# A nanobody against the tRNA deaminase TadA

The target is TadA from Burkholderiaceae, the enzyme that deaminates adenosine 34 of an arginine tRNA. All structures and binding effects described here are computed predictions, not laboratory measurements.

Target sequence: MNIEKASTASTLSGTDLSLLRAAIDLAEESKKSGRHPFAAIVANERGEIIATAGNNSMPPEGDPTQHAELAAAAKAAKLLSPDELAKCTLYTSAEPCCMCSGAIYWCNIGRVVYALSEHRLLTLTGDHPENPTFSLPCREIFLRGQRHIEVVGPLLEEEAEQSHIGFWGEGA

Starting nanobody: EVQLVESGGGLVQTGDSLRLSCAASGSTSDIKMMAWFRQAPGKQRELVARVYGETDTMYADFAKVRFTISRDTAKQTVYLQMSSLRPEDTAVYYCAVDSLQDLYWGQGTQVTVSS

Modelled complex:
Amino acid sequence: MNIEKASTASTLSGTDLSLLRAAIDLAEESKKSGRHPFAAIVANERGEIIATAGNNSMPPEGDPTQHAELAAAAKAAKLLSPDELAKCTLYTSAEPCCMCSGAIYWCNIGRVVYALSEHRLLTLTGDHPENPTFSLPCREIFLRGQRHIEVVGPLLEEEAEQSHIGFWGEGA
Amino acid sequence: EVQLVESGGGLVQTGDSLRLSCAASGSTSDIKMMAWFRQAPGKQRELVARVYGETDTMYADFAKVRFTISRDTAKQTVYLQMSSLRPEDTAVYYCAVDSLQDLYWGQGTQVTVSS
Repeated sequence: MNIEKASTASTLSGTDLSLLRAAIDLAEESKKSGRHPFAAIVANERGEIIATAGNNSMPPEGDPTQHAELAAAAKAAKLLSPDELAKCTLYTSAEPCCMCSGAIYWCNIGRVVYALSEHRLLTLTGDHPENPTFSLPCREIFLRGQRHIEVVGPLLEEEAEQSHIGFWGEGA
Repeated sequence: EVQLVESGGGLVQTGDSLRLSCAASGSTSDIKMMAWFRQAPGKQRELVARVYGETDTMYADFAKVRFTISRDTAKQTVYLQMSSLRPEDTAVYYCAVDSLQDLYWGQGTQVTVSS
């Protein structure tokens, strides 16, 4: 097990953990409304929530690009300037995929905190046709950019995976 | 599909007060945040204030002293109490609602503050 993860958990602010748990709770809300169990929150440096979003990736109401992180970042970009967004943190129930990482980058968000790793999510989703994971870590994507984006995670994975247990195996 | 109905705008004099309200209807169970924005002619739209949940408020710097945002969650209505109005507050004021699903905007209500 990663000793750095335990030490990182002890150095995170209570606000970070509280907002990450709020994103995990919103992912369960998304599931209960008939959507995939993903959610994201954008908050400013004072921990004030700016935007929230769940998943809306399934037709006819949504489309495959409507992932929680993309939607939350896009909403925040409609509400704040790029300089304000650079001081924001995006909290997400699951590690952002490459599409969502691109959205976070273009929206000028400066920090990402994620719960359930994509690798661990893959063990729950397998080859489910509604979630064909890309397996490209968001850290690798952000390293290619022209600005620094801080990434913290995985965190709280046991809590974050609860909404996924039994969800993907029943889709077939 | 959230529908927003704004009211309370109008023509007032410098120093007057106005109360704006915005009622949300339709699919309101997922509403997380309600907010007011404004846009003066030739300017970009800017946040005035927002409330997350019931009581978690945030204000733009120009609004912190003179304006108060509040939400009645049972009625899914957000209010903006504006006091000590100035000509610089002249704008179309827009209600915005952030739900878990989408971001919705009202049609706007005109506030005009004469000198």

Numbering is sequential along each chain, without an antibody scheme. The nanobody sits across the target's I50–G54 strand and neighbouring helices. Its CDR3 hydrogen-bonds to target R35, T52, G54 and K75, while CDR2 covers target E48–I50. In CDR1, K32 forms a salt bridge with target E29, which also lies near the like-charged binder D30. Framework residues F37 and W105 rest on target L79.

Each mutant is built on the running best, initially this design, and compared with it.

## M58→K

M58 in CDR2 lies against target E48 and I50. With lysine there, predicted affinity falls sharply, and no reliable pose emerges. Although E48 offers an opposite charge, a charged tip probably suits the nonpolar contact with I50 poorly.

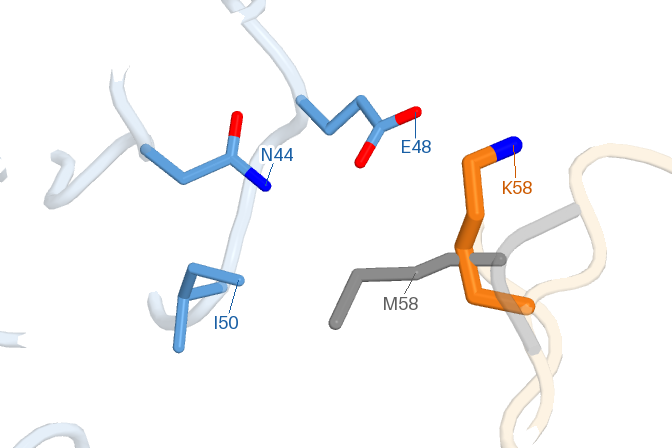
M58→K beside target N44, E48 and I50, with the old side chain gray, the new one orange and target residues blue. The close-ups each come from a single predicted structure, whose polar contacts are dashed; the discussion ignores those that don't recur across predictions.

## Q101→I

Q101 in CDR3 hydrogen-bonds to target R35. The isoleucine mutant ranks higher and becomes the running best. I101 packs against target R35 and N56, suggesting that covering their side-chain carbons is worth more than an exposed hydrogen bond. Target E29 also loses its contact with binder L100 and its unfavorable closeness to binder D30.

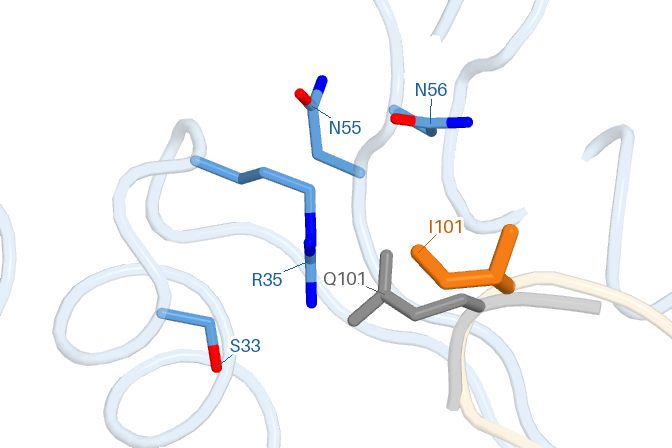
Q101→I with target S33, R35, N55 and N56.

## D98→Q

D98 in CDR3 forms a salt bridge with target K75 and hydrogen-bonds to the backbone and side chain of T52. Glutamine is expected to enhance affinity and is carried forward. Q98 gives up the salt bridge, but bonds to the backbone of target I50 and T52 and packs against A51. Its longer, hydrogen-donating side chain plausibly matches the strand better than a carboxylate does.

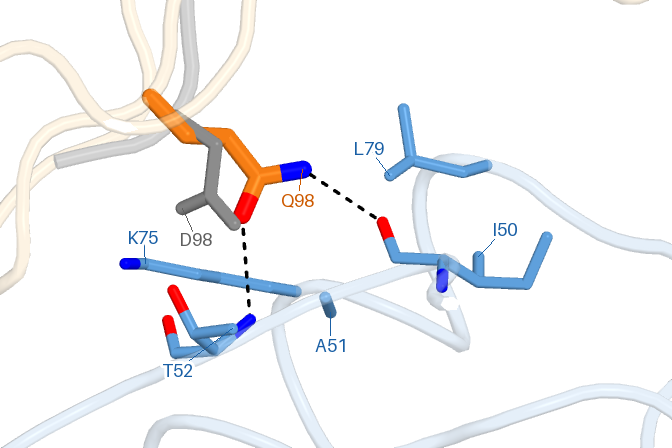
D98→Q with target I50, A51, T52 and K75.

## M58→H

Histidine replaces the methionine that touches target E48 and I50. This mutant ranks far lower. H58 keeps E48 but loses I50, and binder Y52 loses a contact with target T52 gained alongside Q98. As with lysine, a more polar residue seems unable to supply methionine's hydrophobic packing.

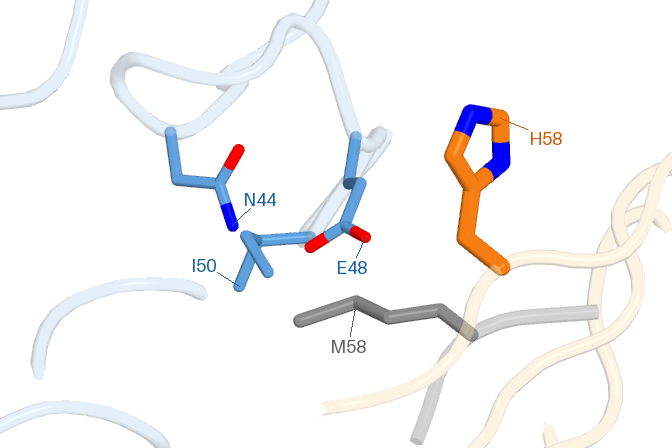
M58→H with target N44, E48 and I50.

## D102→S

D102 in CDR3 only grazes target K75. Serine leaves predicted affinity about the same, and the running best keeps aspartate. S102 is equally peripheral, so the charge here probably contributes little.

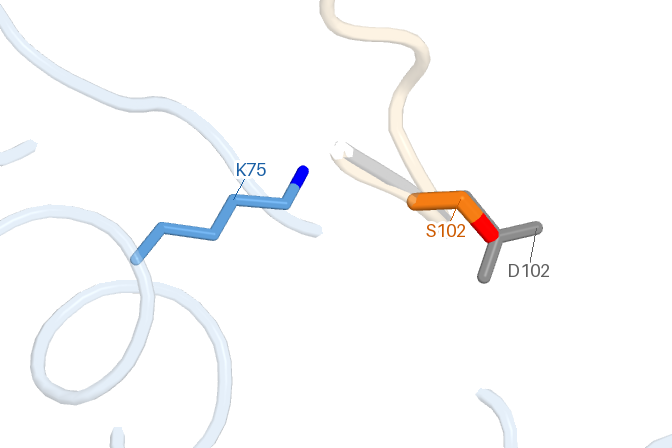
D102→S with target K75.

## Q98→Y/L100→Q

Binder Q98 bonds to the target strand, while L100 nestles among target L26, S30, A53 and G54, pairing its backbone with G54. Predicted affinity drops steeply when both change, and the nanobody cannot be placed with confidence. Lost strand bonds or polarity in the leucine's site could each be responsible.

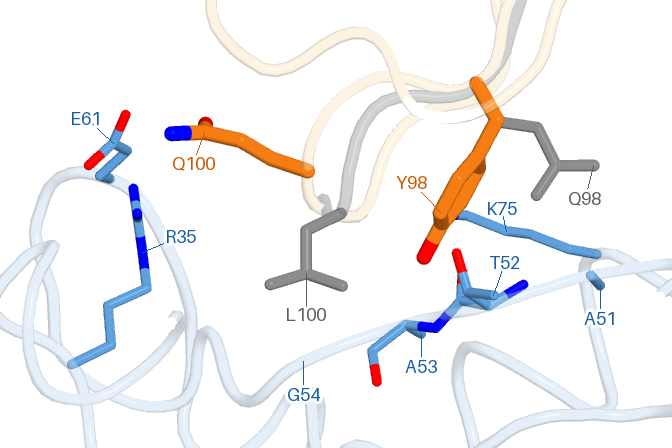
Q98→Y/L100→Q laid onto the earlier pose, with target A51–G54 and K75.

## S99→E/D102→E

Binder S99 hydrogen-bonds through its backbone to target K75, which D102 merely brushes. The double glutamate mutant ranks far lower. Its pose is uncertain, so contacts cannot explain the loss, but a nearby lysine evidently does not ensure that extra negative charge helps.

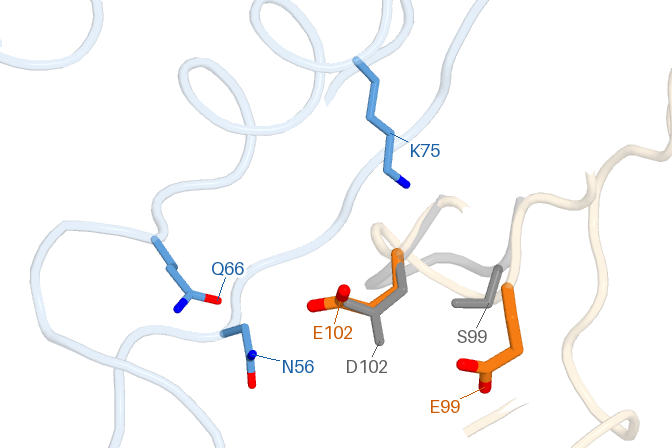
S99→E/D102→E laid onto the earlier pose, with target N56, Q66 and K75.

## Y52→V/L100→H

Y52 in CDR2 leans on target I49 and T52, and binder L100 sits between helix and strand. Together these mutations are expected to reduce affinity greatly, and they yield no dependable pose. Valine may be too short or histidine too polar, though their effects cannot be separated.

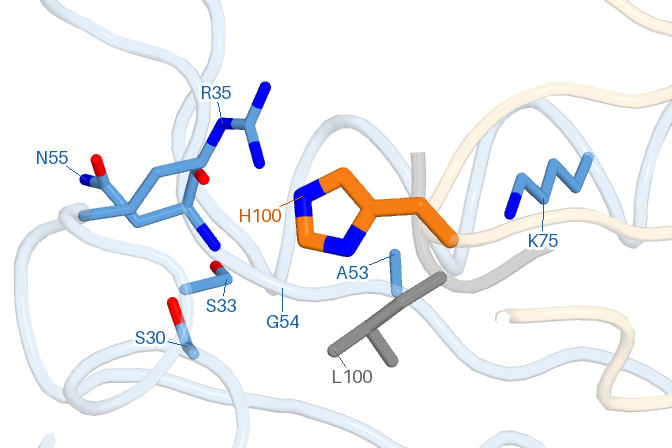
L100→H laid onto the earlier pose, with target S30, R35, A53 and G54.

## L100→Y

Here only the leucine against target L26, S30, A53 and G54 changes. Predicted affinity falls sharply, again without a settled pose. The site probably cannot accommodate a large ring tipped with a hydroxyl.

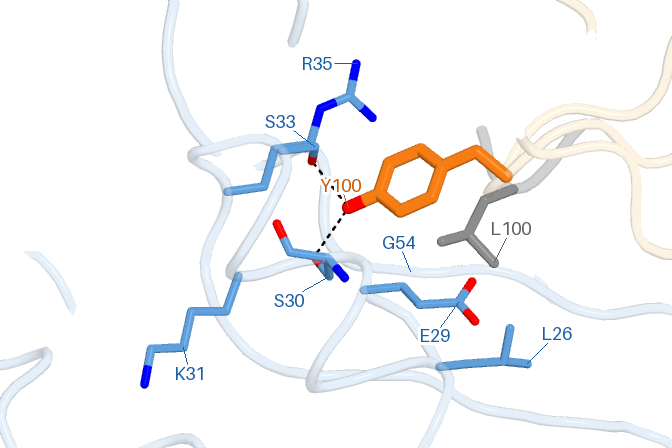
L100→Y with target L26, E29, S30 and G54.

## M33→I/T57→L

M33 in CDR1 touches target I49 and I50, whereas T57 in CDR2 has no consistent target contact. Predicted affinity rises, and both mutations join the running best. I33 packs against target A51, L57 still lacks a steady partner, and binder Y52 loses target T52. A compact, branched side chain may fit the strand better, but an indirect contribution from L57 is also possible.

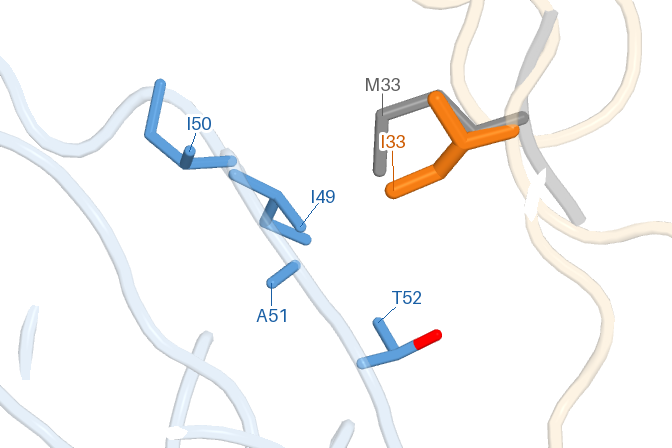
M33→I with target I49–T52.

## I33→L/S99→G

Binder I33 contacts target A51, and the backbone of S99 bonds to target K75. The mutant ranks lower. L33 shifts to target I50, G99 keeps its bond and adds one to target T52, and binder Y52 regains T52. Losing the A51 contact, or loosening CDR3 with glycine, may outweigh these additions.

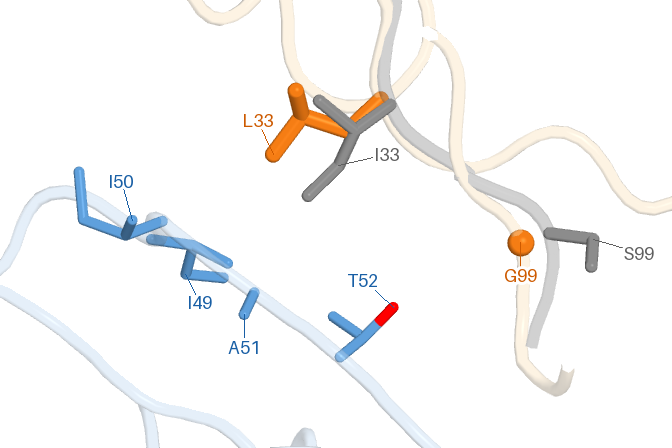
I33→L/S99→G with target I49–T52.

## I33→F/Y52→F

Phenylalanines replace I33, which rests on target A51, and Y52, which rests on target I49. The pair is expected to reduce affinity. F33 moves to target I50, while F52 touches I49 and T52. Departure from A51 is again a possible cause, as is removal of the tyrosine hydroxyl.

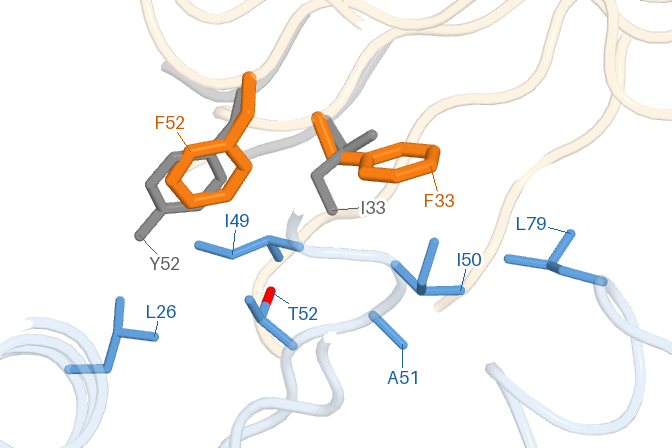
I33→F/Y52→F with target L26, I49–T52 and L79.

## I33→L/L103→G

In the running best, I33 meets target A51, and L103 in CDR3 covers target K78 and L79. This mutant ranks far lower. L33 turns to target I50, and G103 only skims K75, although binder Y52, Q98 and L100 gain contacts. The loss exceeds that of the earlier L33 mutant, suggesting that uncovering the helix is costly.

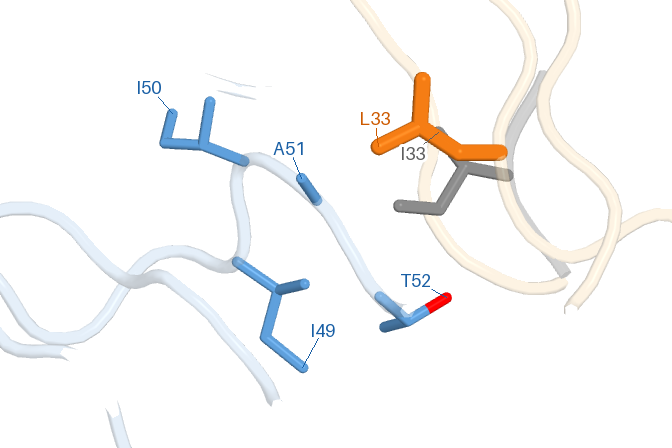
I33→L with target I49–T52.

## Q98→S/L103→I

Binder Q98 bonds to the backbone of target I50 and T52, and L103 lies on target K78 and L79. A large fall in predicted affinity follows. S98 bonds to target K75 instead of the strand, and I103 makes only a glancing contact with K75. Serine seems too short and isoleucine unsuitably branched, but neither is tested alone.

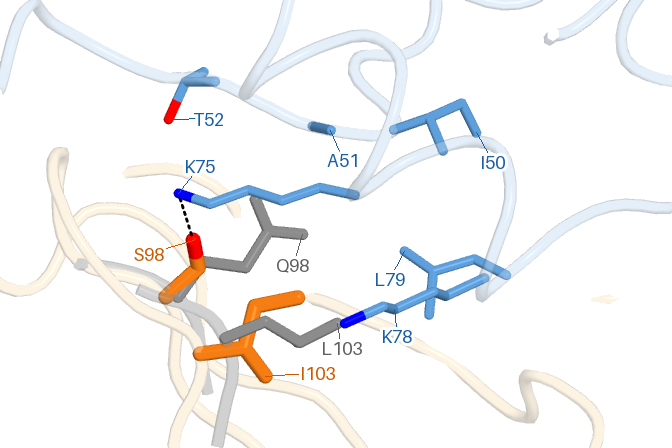
Q98→S/L103→I with target I50–T52, K75, K78 and L79.

## I33→L/R50→N

Binder I33 packs against target A51, while R50 in CDR2 hydrogen-bonds to the backbone of target I49. The combination ranks far lower. N50 preserves that bond, but L33 moves to target I49 and binder M58 loses target I50. Poorer packing along the strand may explain why keeping the bond is insufficient.

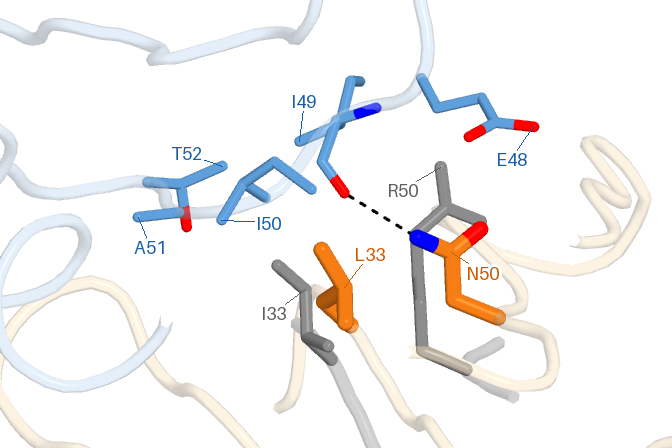
I33→L/R50→N with target E48–T52.

## L100→F

Phenylalanine takes the leucine's place among target L26, S30, A53 and G54. Predicted affinity falls, though less than with tyrosine. F100 retains those contacts and the G54 backbone bond, and also reaches target E29 and A39. The contacts alone do not explain the loss; the ring may crowd a site better sized for leucine.

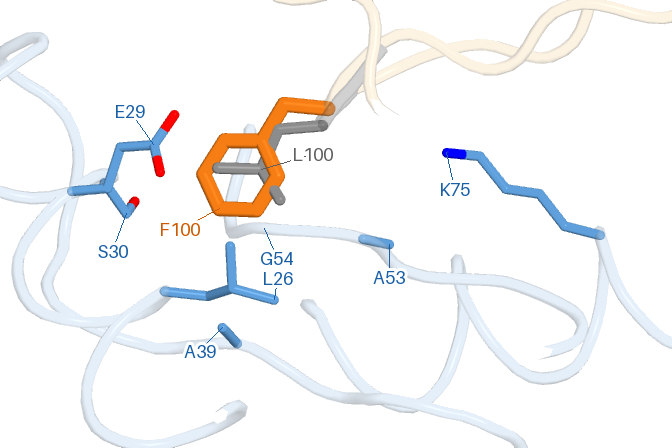
L100→F with target L26, E29, S30, A39, A53 and G54.

## The final design

The best design overall carries M33→I/T57→L/D98→Q/Q101→I. It ranks far higher than the start, and its interface is predicted with confidence.

Final sequence: EVQLVESGGGLVQTGDSLRLSCAASGSTSDIKIMAWFRQAPGKQRELVARVYGETDLMYADFAKVRFTISRDTAKQTVYLQMSSLRPEDTAVYYCAVQSLIDLYWGQGTQVTVSS

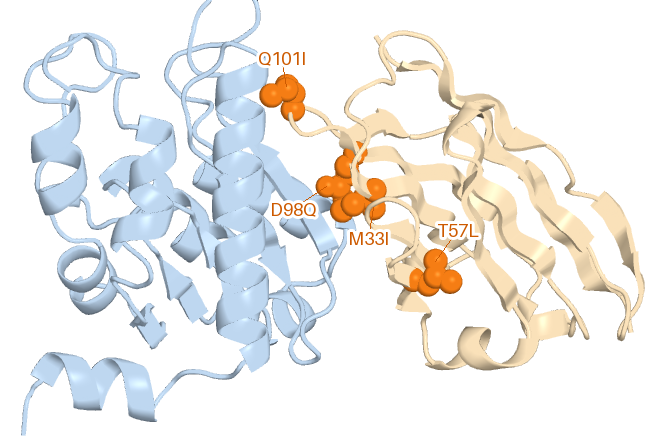
The final complex, with the target pale blue, the binder pale orange and side chains that differ from the start as orange spheres.

## What this target wants

The predictions favor hydrogen bonds to the target's backbone from I49 to G54, surrounded by well-fitted nonpolar side chains. Single mutations give the clearest support for binder glutamine at 98 along the strand, leucine at 100 between strand and helix, isoleucine at 101 against target R35 and N56, and methionine at 58 over target I50.

Paired mutations suggest, less firmly, keeping binder I33 on target A51, R50 and Y52 at target I49, and L103 on target K78 and L79. Binder K32, F37 and W105 complete the interface but are untested, while position 102 tolerates serine.

The predictions disfavor lysine or histidine at 58, aromatic rings and probably polar groups at 100, and paired glutamates at 99 and 102. On this surface, side-chain fit appears to matter more than extra contacts or opposite charges.